A binder at this site on TusB, a sulfurtransferase complex subunit from Alteromonadaceae, had to satisfy several kinds of chemistry at once. The target presented a strand with available backbone hydrogen-bonding groups, a largely nonpolar surface around Trp83, Val73 and Ile74, and the positive charges of Arg16, Arg31 and Lys82. All structures and outcomes described here were computed, and none was measured.

The target sequence was: MIIFITTSKSNDVQQRYLRNAETLNIPVILRGNGVYQYSELQNGDFPLYVLADDAVCRGVNCDESDLISHIDVIRFTQQYGKWIVL

The starting binder, a 74-residue miniprotein, was: MKKKEYYESYTYEIEGGEVIIEAHADTEENSFPIEATLPDGNITVGDIFEAMEIVDEYKEMAQEFFGFEFEEEQ

A model of the two together, with the target as the first chain:
């Protein structure tokens, strides 16, 4: 599975999924308003990515190594098959 | 009327197959987790974009229907 974070503020449900992501090395993708959580989540012990168009649209600066495109999302989807959208 | 949890399941057809959407609203946690199961096989950028739009529309409808505030607007 892959995890999308789409809200600007975290909640208890997101924190539970992120703990699972640390344990199982599940990719976490910041999309939409979720990109605003980048600075808080970049130190997490899980793979973290940011959808580039959403970060640019909102003026959020991210390390270029963390930025992905919709094509990259295809690769994640083919590998993991399920989206968990939070 | 206030329910603690709501569950809906819905199937969309996209070019790559079927997307199964499972939405689970939790009014006490102000959260609306959505599980989307994408088809196994060839999917396109267009399929990804469509699946994202479907999910976003569900979140907007849930916000309106249940009175959730998922986002703070600028």
């Amino acid at each position: 599975m892959i995890i999308f974070i789409t809200t600007s503020k975290s909640n208890d449900v997101q924190q539970r999924y992120l703990r699972n992501a640390e344990t199982l090395n599940i990719p976490v993708i910041l999309r939409g308003n979720g990109v605003y959580q980048y600075s808080e989540l970049q130190n997490g012990d899980f793979p973290l990515y940011v959808l580039a168009d959403d970060a640019v649209c909102r003026g959020v600066n991210c390390d270029e190594s963390d930025l992905i495109s919709h094509i990259d999302v295809i690769r994640f989807t083919q590998q993991y098959g399920k989206w968990i959208v939070l | 009327m206030k329910k603690k949890e709501y569950y809906e399941s819905y199937t969309y057809e996209i070019e790559g197959g079927e997307v199964i959407i499972e939405a689970h609203a939790d009014t006490e946690e102000n959260s609306f987790p959505i599980e989307a199961t994408l088809p196994d096989g060839n999917i396109t950028v267009g399929d990804i974009f469509e699946a994202m739009e479907i999910v976003d529309e569900y979140k907007e409808m849930a916000q309106e229907f249940f009175g959730f505030e998922f986002e703070e607007e600028q």

The binder's third strand paired with the target, its Ile34 and Ala36 forming backbone hydrogen bonds to target Val85 and Trp83. Its helix laid Val45, Ile48, Ala51 and Met52 against the nonpolar surface, while its Glu29, Glu35 and Asp56 formed salt bridges with target Arg16, Lys82 and Arg31, respectively. Every replacement was made in the binder, and each mutant was built from and compared with the current lead, initially this design.

With Ala36 to Tyr and Glu72 to Asp, predicted binding fell sharply. No reliable complex was obtained. Glu72 had made no lasting contact, whereas Ala36 had sat against target Trp83 within the strand pairing, where a phenolic ring probably found too little room.

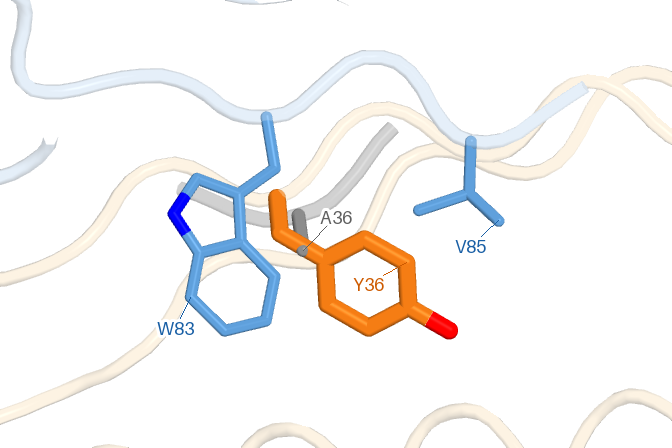
Ala36 to Tyr is shown near target Trp83 and Val85, with the old side chain gray, the new one orange and target residues blue. These views use one predicted model apiece and draw its polar contacts as dashes; the text goes by what most predictions agree on, which may be fewer bonds.

In a word, the prediction for Glu29 to Asn, Met52 to Asp and Glu71 to Asn was worse, and by a wide margin. The binder could not be placed with confidence. Met52 had lain among target Phe4, Arg31, His70, Val73 and Trp83, where burying a carboxylate would be costly. Removing the charge that paired with target Arg16, or altering the contact with target Thr7, may also have contributed.

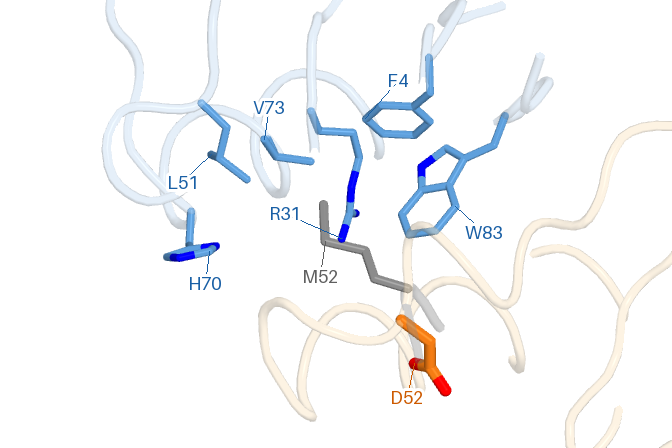
Met52 to Asp is shown among target Phe4, Arg31, His70, Val73 and Trp83.

By the model's reckoning, the mutant with Ile43 to Pro and Met52 to Leu was a weaker binder than the current lead. In the binder's loop, Pro43 met target Gln78 instead of Thr77. The shorter, branched Leu52 kept target Arg31 and Trp83 but no longer reached Phe4, His70 or Val73. Either change in packing could have been responsible.

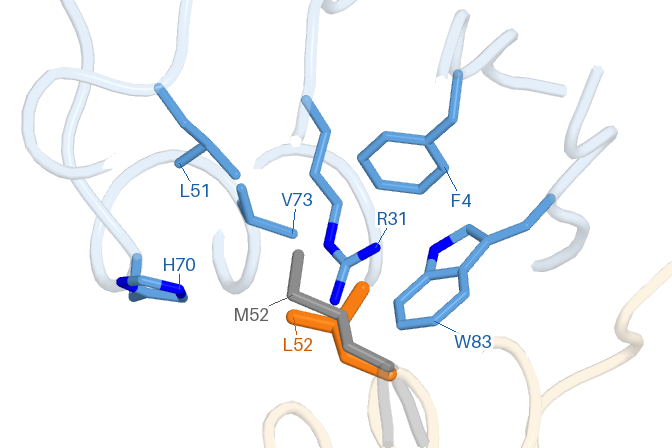
Met52 to Leu is shown with target Phe4, Arg31, His70, Val73 and Trp83.

The net result of Leu38 to Asn, Phe49 to Met and Glu71 to Thr was much poorer predicted binding. The arrangement of the complex became uncertain. Leu38 had covered target Thr77 and Trp83, a role ill suited to a polar amide. Phe49 had only grazed target His70 and Glu71 had rested on target Thr7, but their effects could not be separated.

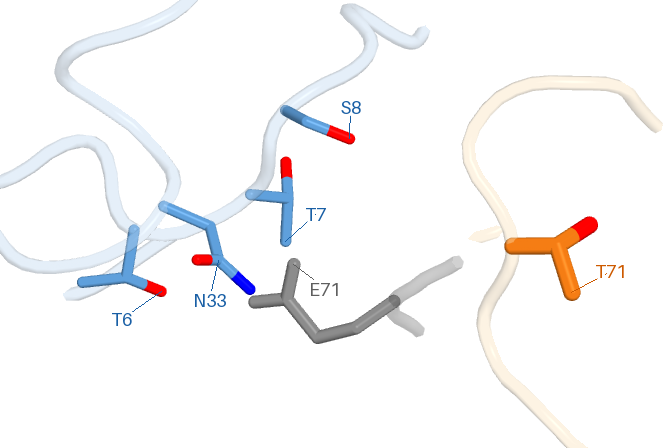
Glu71 to Thr, superimposed on the earlier pose, is shown near target Thr6, Thr7 and Ser8.

Predicted binding went down with Ser31 to Thr and Asp56 to Lys. Thr31 touched target Val13 as serine had, but the helix lost its salt bridge to target Arg31. Placing a positive charge near that arginine was a plausible cause.

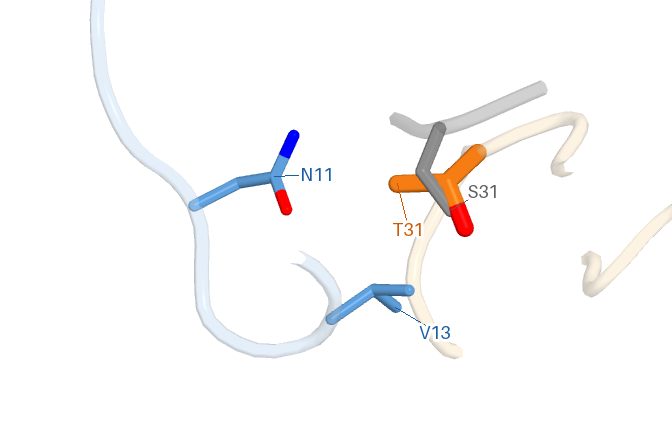
Ser31 to Thr is shown beside target Asn11 and Val13.

Glu35 to Gln with Ala36 to Leu was, in short, predicted to be far worse. No dependable binding mode emerged. Glutamine lacked the charge that had paired with target Lys82, and leucine added bulk beside target Trp83, which may have forced the paired strands apart.

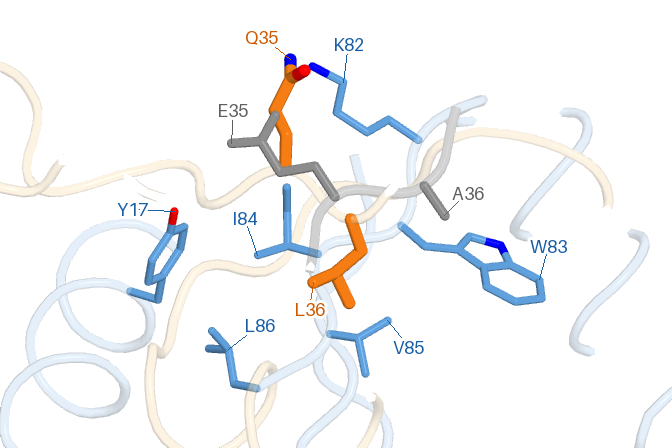
Glu35 to Gln and Ala36 to Leu, superimposed on the earlier pose, are shown near target Lys82, Trp83 and Ile84.

The model judged the mutant with Thr37 to Val, Phe49 to Tyr and Asp56 to Asn a weaker binder than the current lead. Val37 and Tyr49 made fuller contact with target Lys82 and His70, respectively. The neutral Asn56, however, only brushed target Arg31, and binder Glu29 left target Val13. The added packing apparently did not compensate for these losses.

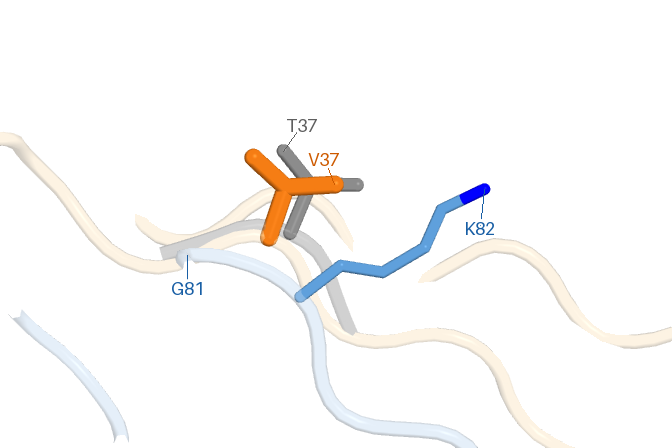
Thr37 to Val is shown beside target Gly81 and Lys82.

On balance, Ser31 to Val and Val45 to Phe gave poorer predicted binding. Val31 added target Asn11 to its contact with Val13, and Phe45 reached target His70 as well as Ile71 and Ile74, although binder Glu29 lost Val13. These mostly expanded contacts did not explain the decline.

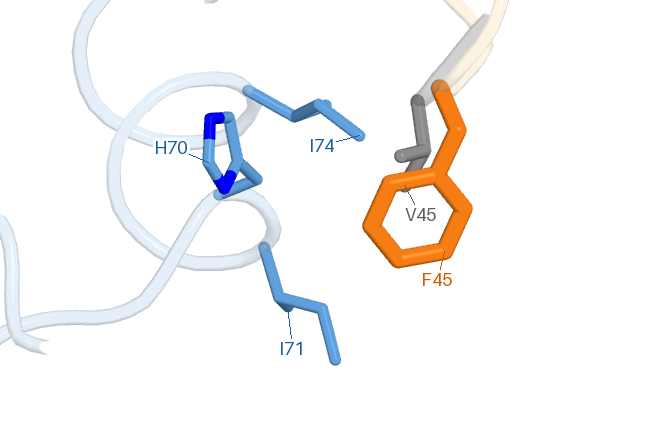
Val45 to Phe is shown against target His70, Ile71 and Ile74.

With Ile34 to Val and Phe49 to Lys, predicted binding went up. Val34 preserved the backbone hydrogen bond to target Val85, and Lys49 lay against target His70, which phenylalanine had scarcely reached. A flexible chain with a charged tip may have suited this edge of the interface. The explanation remained incomplete, since binder Met52 lost target Phe4 and binder Lys59 lost its hydrogen bond to target Thr6. Both replacements were carried forward in the new lead.

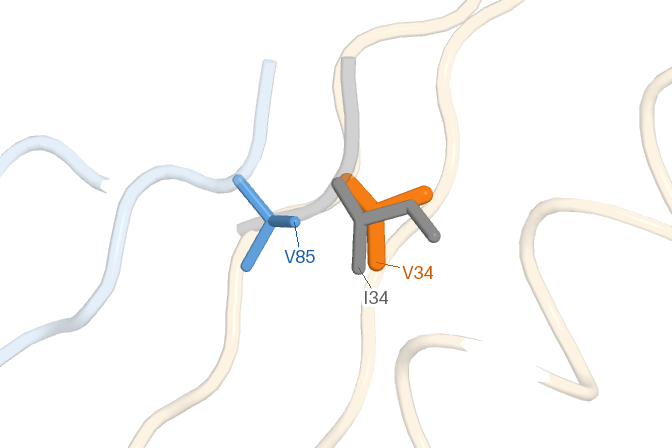
Ile34 to Val is shown opposite target Val85.

Put simply, the prediction for Glu22 to Gln and Asp56 to Tyr was worse. Position 22 remained marginal to target Lys82, while Tyr56 gave up the salt bridge to target Arg31 without finding another partner, and binder Met52 lost target His70. Every mutant lacking Asp56 had thus declined, suggesting that its charge mattered, although it was never replaced alone.

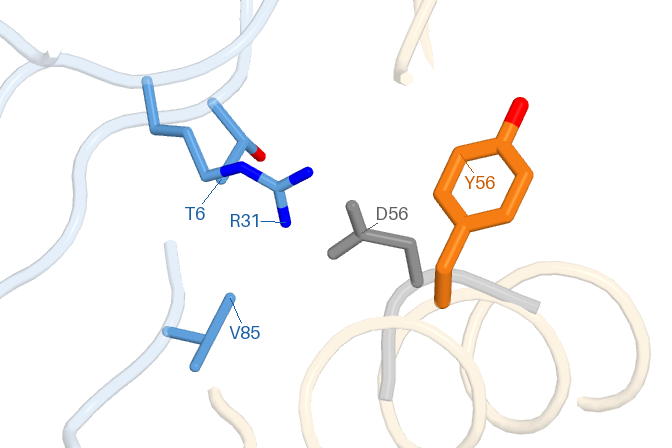
Asp56 to Tyr is shown near target Thr6, Arg31 and Val85.

As modelled, the mutant with Glu35 to Tyr and Met52 to Leu bound about as well as the current lead, which was retained. Tyr35 exchanged the salt bridge with target Lys82 for a hydrogen bond to target Tyr17 and stayed on Ile84. Leu52 gained target Phe4 but lost Leu51, His70 and Val73. Elsewhere, binder Pro33 met target Ile84 and binder Leu38 formed a backbone hydrogen bond to target Gly81, so gains and losses may have cancelled.

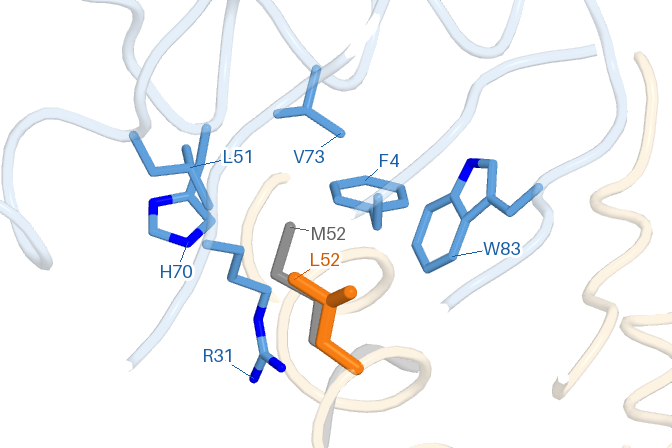
Met52 to Leu is shown among target Phe4, Arg31, Leu51, His70, Val73 and Trp83.

The overall effect of Ala36 to Pro and Ile48 to Tyr was far poorer predicted binding. The complex could not be modelled convincingly. Proline lacks the amide hydrogen used in strand pairing, and tyrosine may have overfilled the space that Ile48 occupied between target Val73, Ile74 and Trp83.

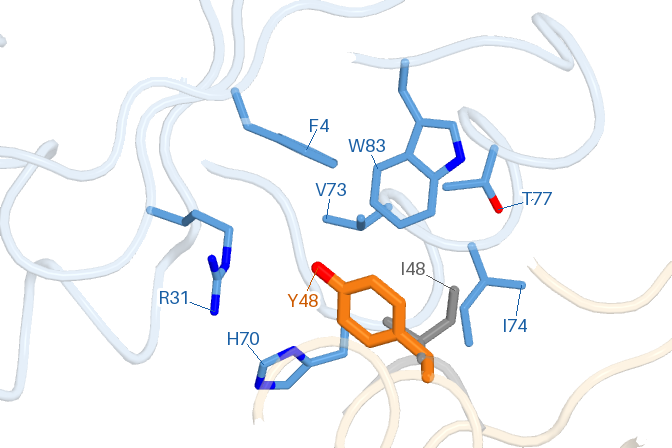
Ile48 to Tyr is shown with target Val73, Ile74, Thr77 and Trp83.

Predicted binding dropped steeply with Glu22 to Lys, Ala36 to Gln and Ala51 to Glu. No trustworthy placement was found. Both alanines had rested on target Trp83, so longer polar side chains probably crowded its ring, while Lys22 brought a like charge near target Lys82.

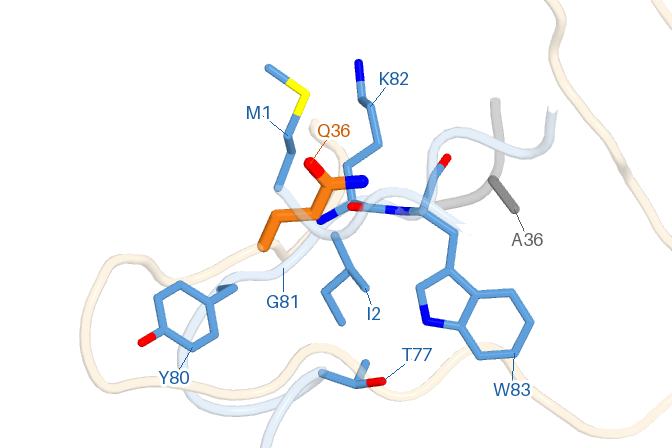
Ala36 to Gln, superimposed on the earlier pose, is shown near target Thr77, Lys82 and Trp83.

For Pro33 to Val and Phe66 to Ala, the computed verdict was, in a word, better. Proline had only skimmed the target, whereas Val33, a residue well suited to strands, packed against target Tyr17 and Leu86. Position 66 had no persistent contact before or after, although an indirect effect was possible. Binder Val55 gained target Trp83 and binder Lys59 recovered Thr6, while binder Glu29 lost its bridge to Arg16 and Ser31 left Val13. This mutant became the current lead.

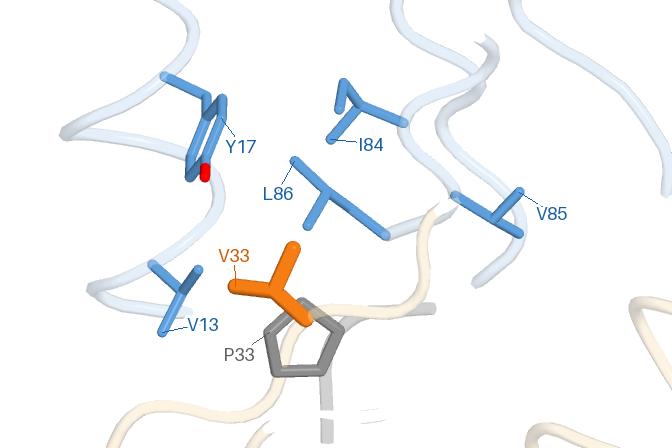
Pro33 to Val is shown with target Tyr17, Val85 and Leu86.

By the model's estimate, the mutant with Phe32 to Ile, Asp40 to Thr and Met52 to Phe was a stronger binder than the current lead. Phe52 gained target Phe4 in place of Leu51 and kept Arg31, His70, Val73 and Trp83, so its ring plausibly filled this partly aromatic pocket more fully. Thr40 made a new contact with target Gln78, and Ile32 stayed peripheral. Binder Ser31 returned to target Val13 and binder Leu38 bonded to the Gly81 backbone, though binder Val55 left Trp83. All three replacements were carried forward, with none individually credited.

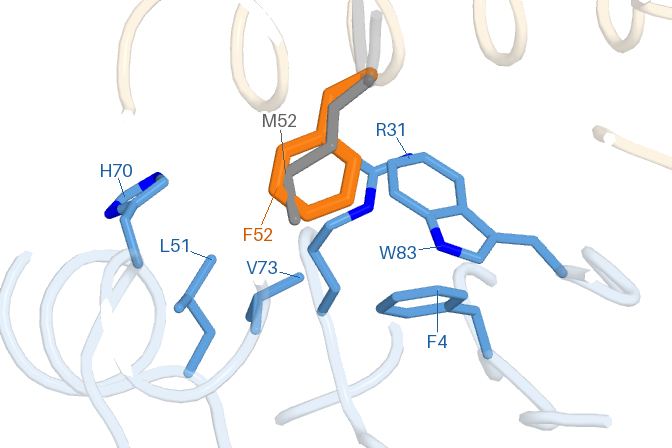
Met52 to Phe is shown among target Phe4, Arg31, His70, Val73 and Trp83.

Taken together, Ser31 to Pro, Ile43 to Leu and Glu73 to Asn gave poorer predicted binding. Pro31 touched target Asn11 and Val13, and binder position 73 remained free of the target. Leu43 kept target Thr77 but lost Ile74, and neighbouring Thr40 lost target Gln78. The loop may have seated less well, even though binder Val55 regained target Trp83.

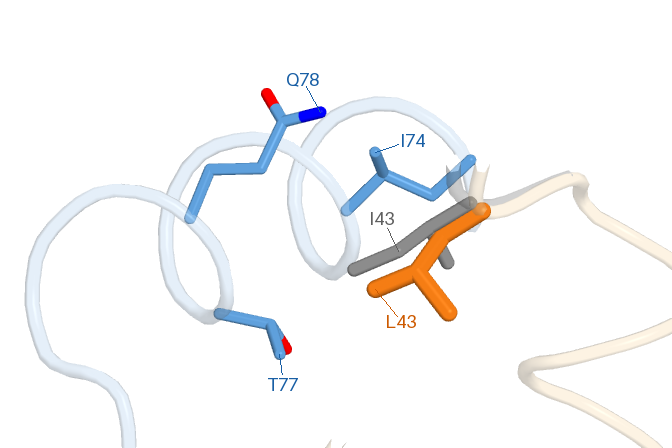
Ile43 to Leu is shown near target Ile74, Thr77 and Gln78.

With Glu15 to Gln and Ser31 to Pro, predicted binding decreased. Position 15 lay clear of the target and Pro31 still touched target Val13, so the contacts offered no explanation. Proline may have strained the start of the binder's pairing strand.

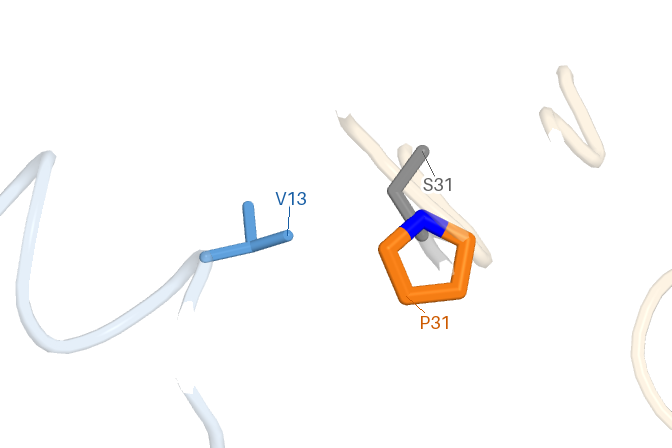
Ser31 to Pro is shown beside target Val13.

In brief, Ser31 to Pro with Ala36 to Val was predicted to be worse. Pro31 stayed on target Val13, and Val36 retained both its hydrogen bond and its packing with target Trp83. However, binder Thr40, Ile43 and Phe52 lost target Gln78, Thr77 and Val73, respectively. Valine seemed small enough to preserve the complex while perhaps loosening it, but the accompanying proline prevented firm attribution.

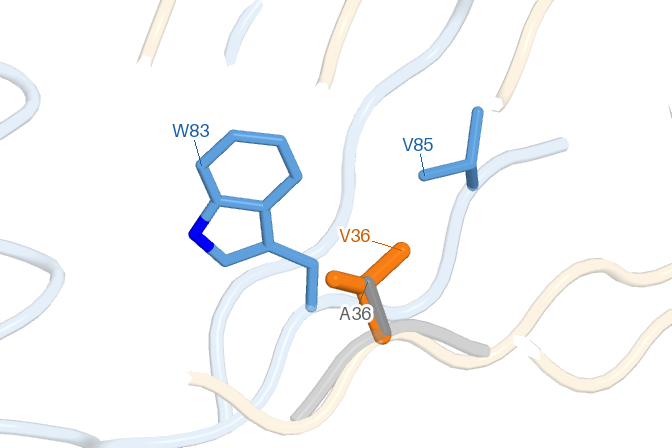
Ala36 to Val is shown with target Trp83 and Val85.

The best design overall therefore combined Phe32 to Ile, Pro33 to Val, Ile34 to Val, Asp40 to Thr, Phe49 to Lys, Met52 to Phe and Phe66 to Ala. It was predicted to bind far better than the starting design, with a confidently modelled interface that again included the salt bridge from binder Glu29 to target Arg16.

Its sequence was: MKKKEYYESYTYEIEGGEVIIEAHADTEENSIVVEATLPTGNITVGDIKEAFEIVDEYKEMAQEFAGFEFEEEQ

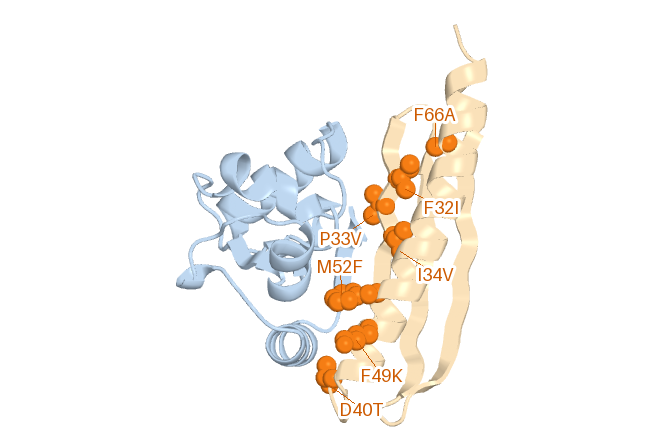
The final complex is shown with the target pale blue, the binder pale orange and the side chains that differ from the start as orange spheres.

The predictions favored a binder that paired with target Val85 and Trp83 through the backbone of positions 34 and 36, and that surrounded the tryptophan with fitted nonpolar side chains: alanine at 36 and 51, aliphatic residues at 38 and 48, and a large hydrophobe, phenylalanine in the best design, at 52. Around this core they favored valine at 33 against target Leu86, threonine at 40 against Gln78, isoleucine at 43 against Ile74 and Thr77, and lysine at 49 against His70. An acidic residue at 56 was preferred opposite target Arg31, whereas the salt bridges from binder positions 29 and 35 appeared more dispensable.

The predictions disfavored mutants with bulk or proline at 36, polar or oversized residues against target Trp83, or any of the tested alternatives to serine at 31. Because replacements were always made in combination, these preferences were inferences, best supported where a pattern recurred, as at binder positions 31, 36 and 56.